# Mutating a minibinder against a DUF2262 domain-containing protein

The most distinctive residue of this site is a tryptophan on one of the target's helices, with other aromatics nearby and an acidic sheet beyond them. The target was a DUF2262 domain-containing protein from Flavobacteriales, and the binder was a 67-residue minibinder. All structures and mutation effects came from computational prediction, with nothing measured.

Target sequence: MKITYRDYPEFEAVAKIWNKFDTEIYIEFDEELEATKEEQKKYFQKIEEKIQWIESHKDLILDTFIKEESIFEGLNDWISEEIAKKGVAEYFDEFSLDRTISEKEFKEAIGVRSLNFYIDSEEISCDFDLDAEPNYFFDHLANIEIDEDNQIEMGGING

Starting binder: MERVVRRYLELEREALEYYREALAYYAKYLKVFEGLKQPPLPFKSPEEYREFKRLRHLVKKAIRRAQ

Computed backbone of the complex, before any changes:
Amino acid sequence: MKITYRDYPEFEAVAKIWNKFDTEIYIEFDEELEATKEEQKKYFQKIEEKIQWIESHKDLILDTFIKEESIFEGLNDWISEEIAKKGVAEYFDEFSLDRTISEKEFKEAIGVRSLNFYIDSEEISCDFDLDAEPNYFFDHLANIEIDEDNQIEMGGING
Amino acid sequence: MERVVRRYLELEREALEYYREALAYYAKYLKVFEGLKQPPLPFKSPEEYREFKRLRHLVKKAIRRAQ
């Protein structure tokens, strides 16, 4: 992770989480946390550990997403319905499908567009936005929240 | 904190109103989203979406610490 400096308490960085999209990273320290530069380095080290956890847990995160949000199921239901009506499921020039997709195909389409960190003296938490190419989210983003203990929570479909 | 909660709820309400007004345009693929526990929330800009997520974080943090 390479931090592009902004003025404390807000920093930016870039990564390529899951090797799909360039990931914009935003880091925000709590206004009441007056971290010295030495303390900031320790927080950045913890942030890097959290990023590594996300990098190494793609299947866990996406399995949770598939289980707890209905997008994969809803997408395949829509595909089946369009095939029955029109012989093909098409979304503009983004994709054209003549069959439903597997979980593997769905997961391979997904990457991370943005990642937000919130830092205070008691916890580091984050959320990040999933996007898909092909455009299986129909121009929406799926938000995932990760707490200090790496518990995964669905943040909703936004866009 | 009261101001944070009010602003968070205002952004959520505005996004819900925008989604409801746009339903005719989403009808083509509405099936994909029918199973969601809450409808998709469109925001006016990436900046507003980031602000919504920041406010949500602050609200959730406040609730945890009040318990």
């Amino acid at each position: 992770m390479k931090i592009t400096y902004r003025d404390y308490p807000e920093f930016e960085a870039v990564a390529k989480i899951w090797n799909k999209f360039d990931t914009e990273i935003y880091i925000e320290f709590d206004e009441e946390l007056e971290a010295t530069k030495e303390e900031q380095k320790k927080y950045f080290q913890k942030i890097e550990e959290k990023i590594q956890w996300i990098e190494s847990h793609k299947d866990l995160i996406l399995d949770t997403f598939i289980k707890e949000e209905s997008i994969f199921e809803g997408l395949n239901d829509w595909i089946s319905e369009e095939i029955a009506k029109k012989g093909v499921a098409e979304y503009f020039d983004e994709f054209s499908l003549d069959r439903t997709i597997s979980e593997k195909e769905f997961k391979e389409a997904i990457g991370v567009r943005s990642l937000n960190f919130y830092i205070d003296s008691e916890e580091i938490s984050c959320d990040f936005d999933l996007d898909a190419e092909p455009n299986y989210f129909f121009d929406h983003l799926a938000n995932i929240e990760i707490d200090e203990d790496n518990q995964i929570e669905m943040g909703g479909i936004n866009g | 904190m009261e101001r944070v909660v009010r602003r968070y709820l205002e952004l959520e309400r505005e996004a819900l109103e925008y989604y409801r007004e746009a339903l005719a345009y989403y009808a083509k693929y509405l099936k994909v989203f029918e199973g969601l526990k809450q409808p998709p929330l469109p925001f006016k800009s990436p900046e507003e979406y980031r602000e919504f997520k920041r406010l949500r974080h602050l609200v959730k943090k406040a609730i945890r610490r009040a318990q």

Each mutant was built on the running best, initially the starting binder, and compared with it.

## L41T

Honestly, the L41T mutant looked like a step backward in the prediction. L41, on the binder's short strand, made backbone hydrogen bonds with target I157 and G159. Threonine kept the I157 pairing and added a side-chain bond to that backbone, but lost G159. The new bond probably could not make up for the shorter pairing, and leucine stayed.

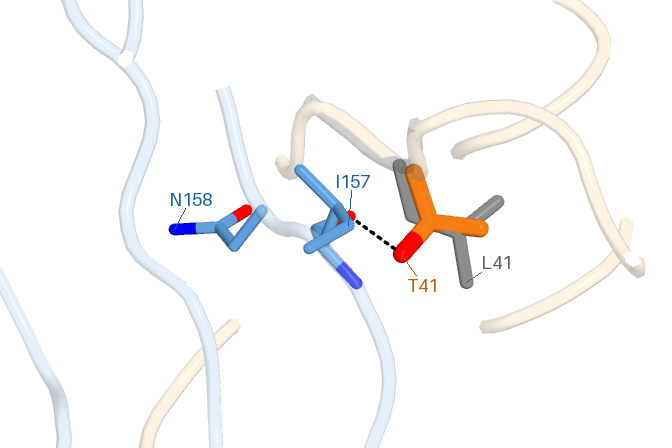
L41T beside target I157 and N158, with the old side chain gray, the new one orange and target residues blue. These views use one predicted model apiece and draw its polar contacts as dashes; some don't hold up in repeat predictions, and the text doesn't count them.

## P42I

P42I likely favored complex formation, as modelled, and was carried forward. Both residues only grazed target G159, so contacts did not explain the gain. Isoleucine generally suits a strand better than proline and may have steadied this segment.

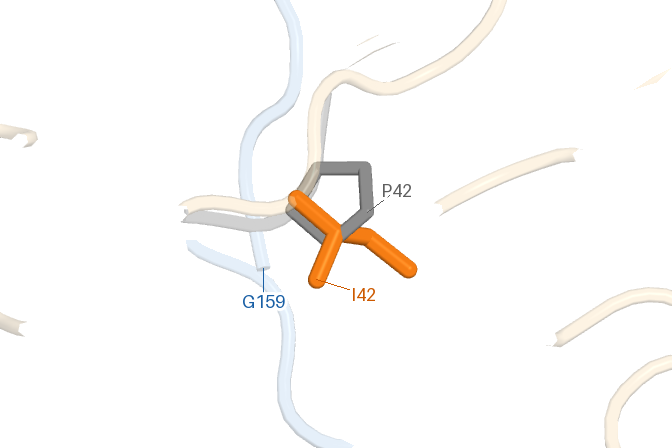
P42I beside target G159.

## F43Y

On this prediction, F43Y would make binding weaker, so it was dropped. Tyrosine kept this strand position's packing against target N158 and added a backbone hydrogen bond with G159. Nothing in those contacts accounted for the setback.

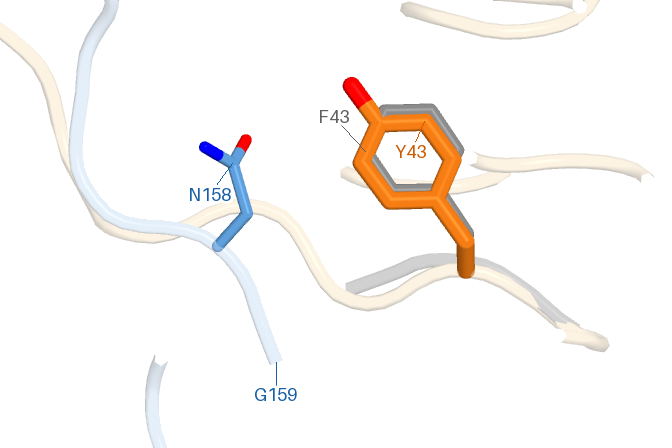
F43Y with target N158 and G159.

## R56T

For the binder carrying R56T, predicted association with the target was disfavored relative to the running best. From the third helix, R56 formed salt bridges with target D127 and E145 and hydrogen bonds with N143 and the G155 backbone. Threonine only brushed E145, and binder Y26 also lost hold of target H140. A short, neutral side chain apparently could not serve this acidic patch, so arginine stayed.

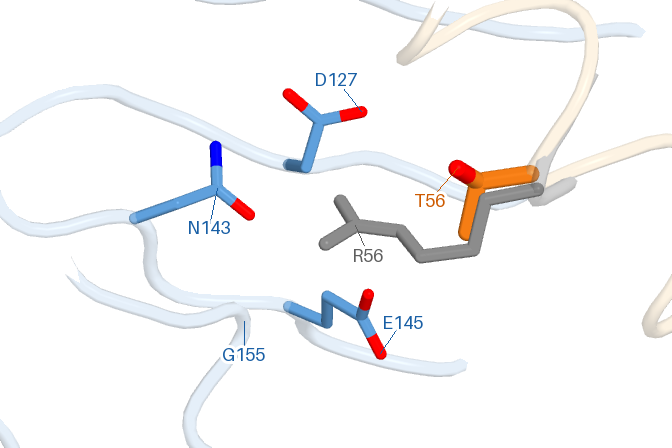
R56T with target D127, N143, E145 and G155.

## Y29M and Y49Q

The mutant with Y29M and Y49Q looked like a large step backward in the prediction and was discarded. In the loop before the second helix, methionine kept Y29's contacts with target Y91 and F138 but lost W78. On the third helix, glutamine still lay against target N158 but lost Y49's packing with D129 and its hydrogen bonds to both. Either mutation could have done most of the damage.

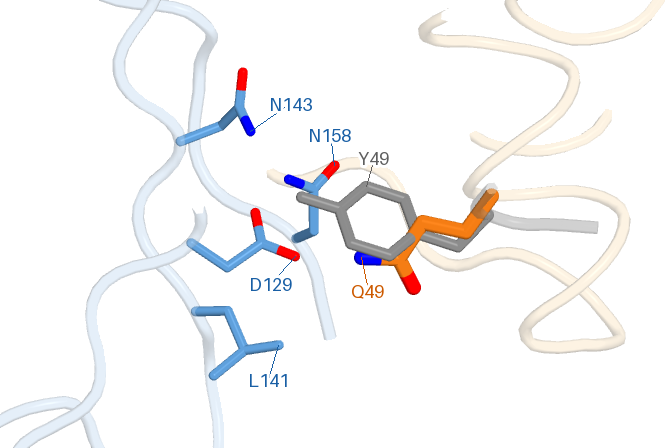
Y49Q with target D129, L141, N143 and N158.

## Y49K

Y49K likely disfavored complex formation, going by the model. Lysine formed a salt bridge with target D129 and kept a hydrogen bond to N158, but gave up the ring's packing against both. Complementary charge seemed a poor trade for that flat surface, and tyrosine stayed.

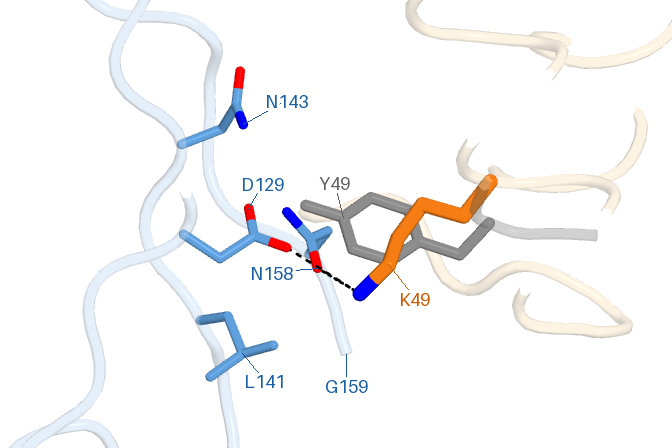
Y49K with target D129, L141, N143, N158 and G159.

## K28P and R50L

On this prediction, K28P and R50L together would make binding stronger, and both were kept. Proline preserved the loop's backbone hydrogen bond to target W78. On the third helix, R50 had no consistent partner in the running best, and leucine only skimmed target N116. Proline may have stiffened the loop, or leucine may have suited the helix's surroundings, but neither was tested alone.

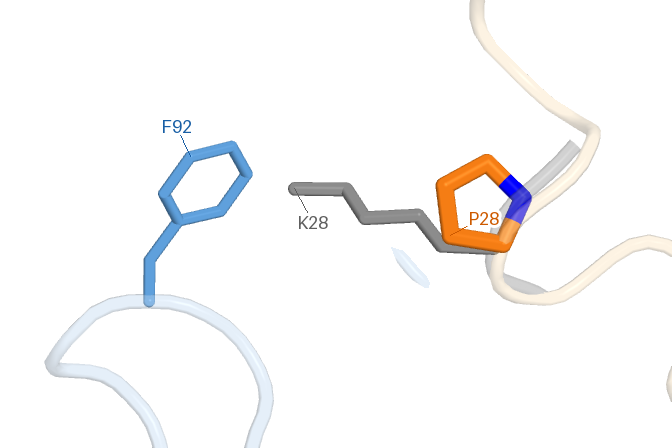
K28P beside target F92.

## Y19W

With Y19W, predicted association was favored over the running best, and the mutation was carried forward. Y19, on the first helix, had no lasting target contact, whereas tryptophan just reached target H140. Binder F43 also gained a backbone hydrogen bond with target G159, so the larger ring may have helped indirectly.

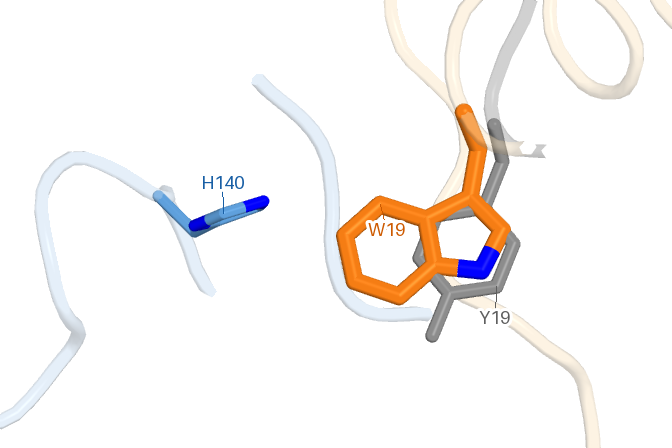
Y19W beside target H140.

## P28K and V32A

Honestly, the mutant with P28K and V32A looked like a big predicted loss, and it was dropped. V32, on the second helix, nestled against target L75, W78 and F138, while alanine reached only F138. Binder L36 also came away from target I71. Lysine at 28 kept the W78 bond and added one to the target's E90 backbone. Thinner hydrophobic packing was a plausible cause, though losing proline may have contributed.

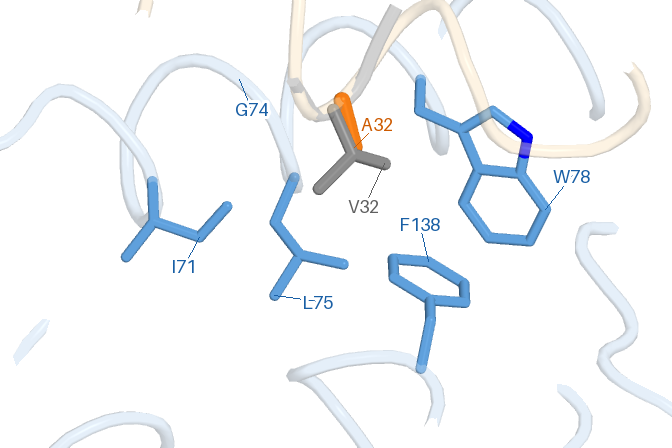
V32A with target I71, G74, L75, W78 and F138.

## Y29N

Y29N was predicted to disfavor complex formation and was not kept. Asparagine still met target W78 and F138 but lost Y91, and the backbone bond between binder F43 and target G159 disappeared. A small polar residue probably covered this aromatic cluster less well than tyrosine.

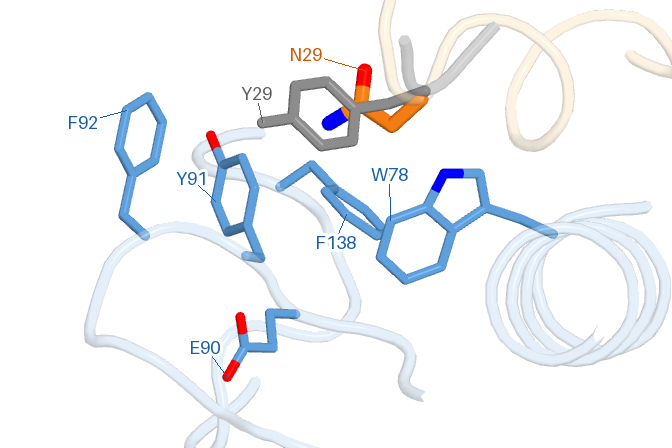
Y29N with target W78, E90, Y91, F92 and F138.

## F33S

On this prediction, F33S would make binding much weaker. F33, on the second helix, lay against target I71, F138 and H140, while serine made no sustained contact. The nearby loop's contacts shifted too: binder Y29 lost target W78 and Y91, and binder P28 traded its hydrogen bond for packing. Phenylalanine stayed, apparently both filling a hydrophobic patch and positioning the loop.

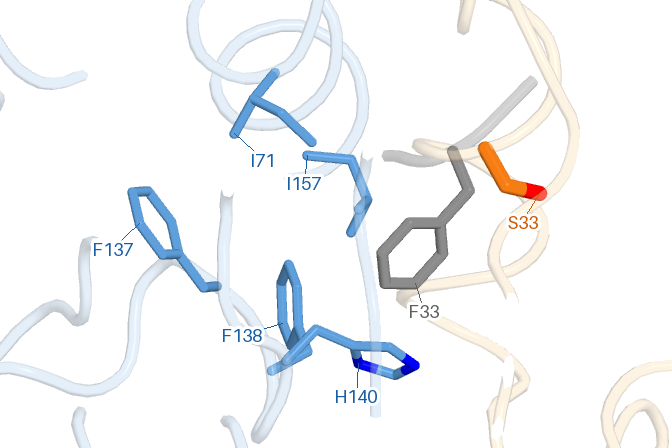
F33S with target I71, F137, F138, H140 and I157.

## R20L and L50R

For the binder carrying R20L and L50R, computed association was on par with the running best, so neither was adopted. Position 20, on the first helix, had no regular target partner with either residue. The restored R50 rested against the target's Y26. The tie hinted that leucine at 50 was dispensable, although R20L could have masked a cost.

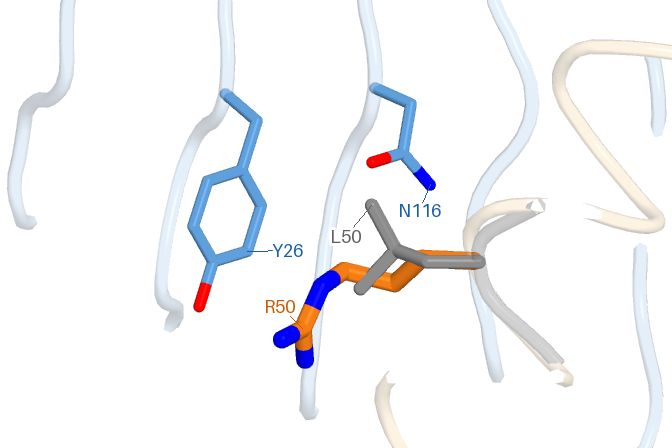
L50R with target Y26 and N116.

## K31R and K53V

The mutant with K31R and K53V looked like a wash in the prediction and was set aside. On the second helix, arginine kept K31's packing with target D77 and W78 and added salt bridges to D77 and E81. On the third, valine gave up K53's bridges to target D127 and D129, and binder R56 lost its D127 bridge too. A gain may have cancelled a loss, or both mutations may have mattered little.

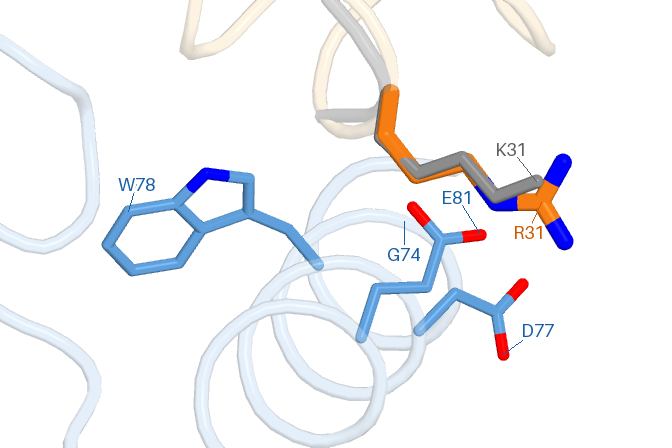
K31R with target G74, D77, W78 and E81.

## Y29E

Y29E likely disfavored complex formation, by a wide computed margin, and was dropped. Glutamate touched target Y91 and F138 but lost W78, as did the backbone of binder P28. Beyond removing the ring, it put a charge among aromatics on an already acidic target, which may explain why it fared worse than asparagine.

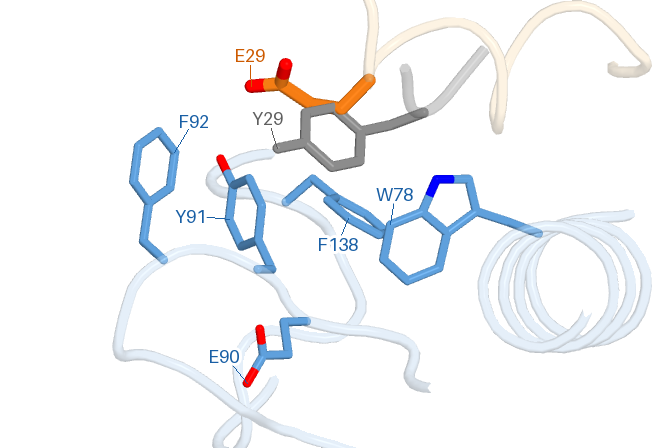
Y29E with target W78, E90, Y91, F92 and F138.

## K31Y

On this prediction, K31Y would make binding weaker, so lysine stayed. Tyrosine kept the contacts with target D77 and W78 and added E81, while target I71 switched from binder F33 to V32. Losing a positive charge beside acidic residues, or nudging the helix, may have outweighed the extra packing.

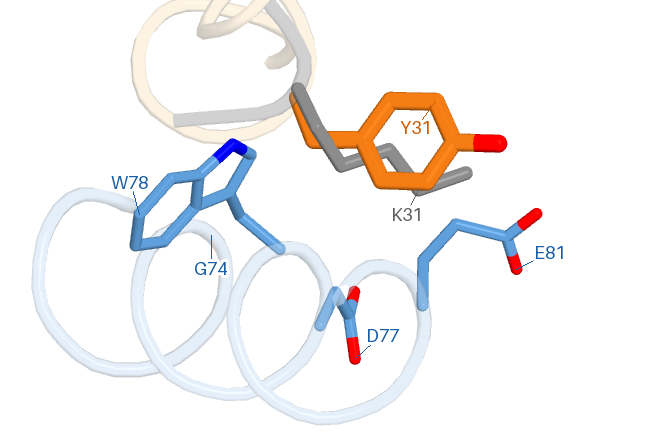
K31Y with target G74, D77, W78 and E81.

## P28Y

For the binder carrying P28Y, predicted association was strongly disfavored, and proline stayed. Tyrosine kept the backbone bond to target W78, leaned on W78 and E82, and hydrogen-bonded to E82 and the E90 backbone. These richer contacts did not explain the result. Binder F43 lost its bond with target G159, so accommodating the ring may have strained the fit elsewhere.

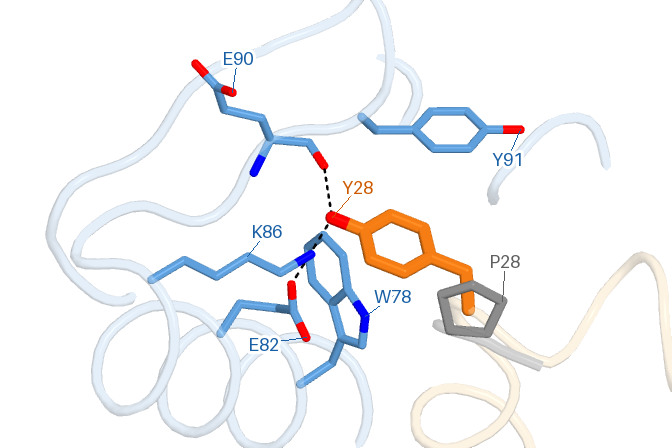
P28Y with target W78, E82, K86, E90 and Y91.

## I42V

Honestly, the I42V mutant looked like a wash in the model, and isoleucine stayed. Both residues made only glancing contact with target G159. Both are also beta-branched, which fitted the idea that strand preference mattered here.

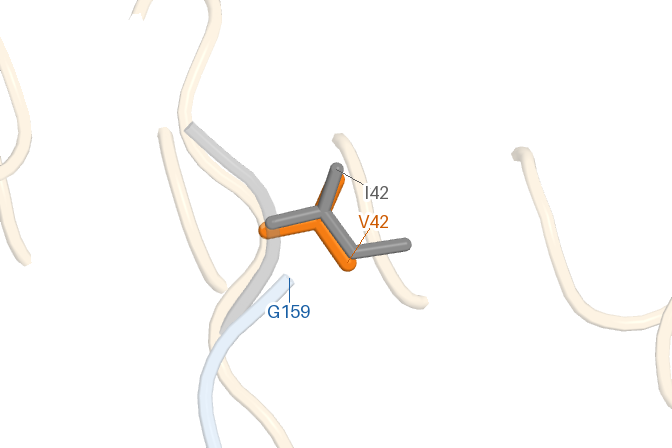
I42V beside target G159.

## K61A

K61A likely left complex formation unaffected, as computed, and was not adopted. Late in the third helix, alanine gave up salt bridges to target D30 and D120 and only grazed E123. Those bridges may have been worth little, or the one gained between binder R65 and target E123 may have compensated.

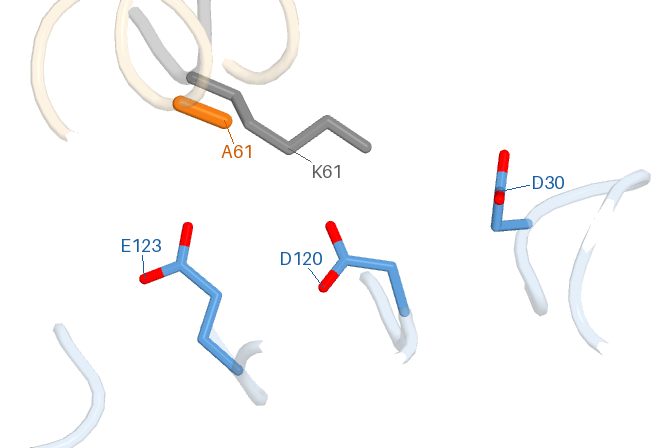
K61A with target D30, D120 and E123.

## R64F

On this prediction, R64F would leave binding about the same, so arginine stayed. Near the binder's C-terminus, R64 formed a salt bridge with target E123, whereas phenylalanine found no stable partner. Salt bridges at an interface's rim often contribute little because water competes for the charges.

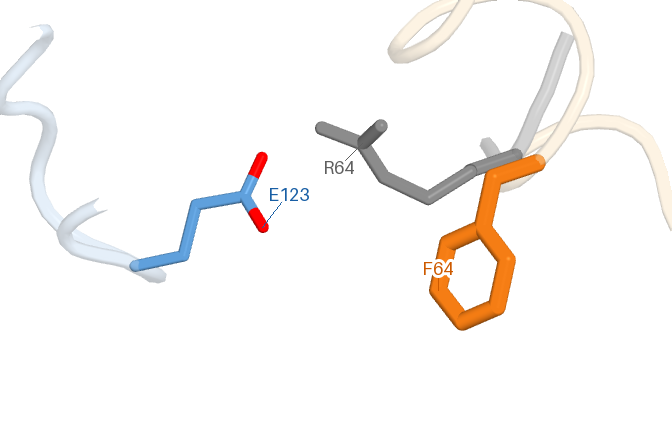
R64F beside target E123.

## The resulting binder

The overall best carried Y19W, K28P, P42I and R50L. It ranked far above the start, and its interface was predicted with confidence.

Final sequence: MERVVRRYLELEREALEYWREALAYYAPYLKVFEGLKQPPLIFKSPEEYLEFKRLRHLVKKAIRRAQ

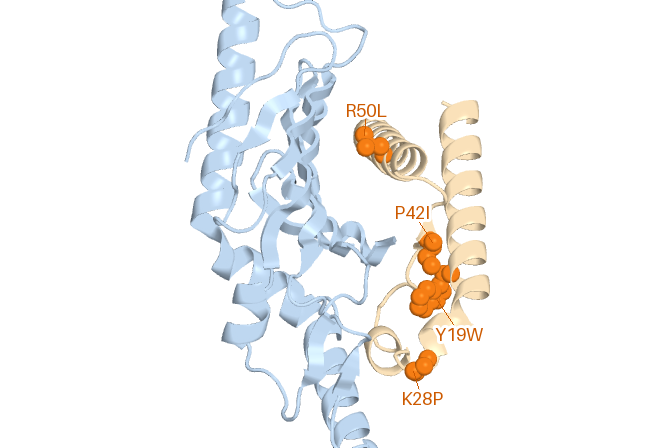
The final complex, with the target pale blue, the binder pale orange and side chains that differ from the start as orange spheres.

## What this target wants from a binder

The predictions favored hydrophobic coverage around target W78 and F138, using tyrosine at binder position 29, valine at 32 and phenylalanine at 33. Every mutant that put something smaller or more polar there lost ground, although V32A was never tested alone. Nearby, the best designs had proline at 28 and a positive residue at 31.

Along target I157 to G159, the predictions favored backbone pairing, with binder L41 and F43 flanking a beta-branched residue at 42. Over the acidic sheet, they preferred tyrosine at 49 for both packing and hydrogen bonding, and arginine at 56 for reach and charge. Binder positions 61 and 64 each tolerated losing their charge.

The mutations to avoid, on these predictions, were those that stripped the rings from 29, 33 or 49, cut back R56, or put threonine at 41. Tyrosine at 28, 31 or 43 was also disfavored, even though it added contacts at each position.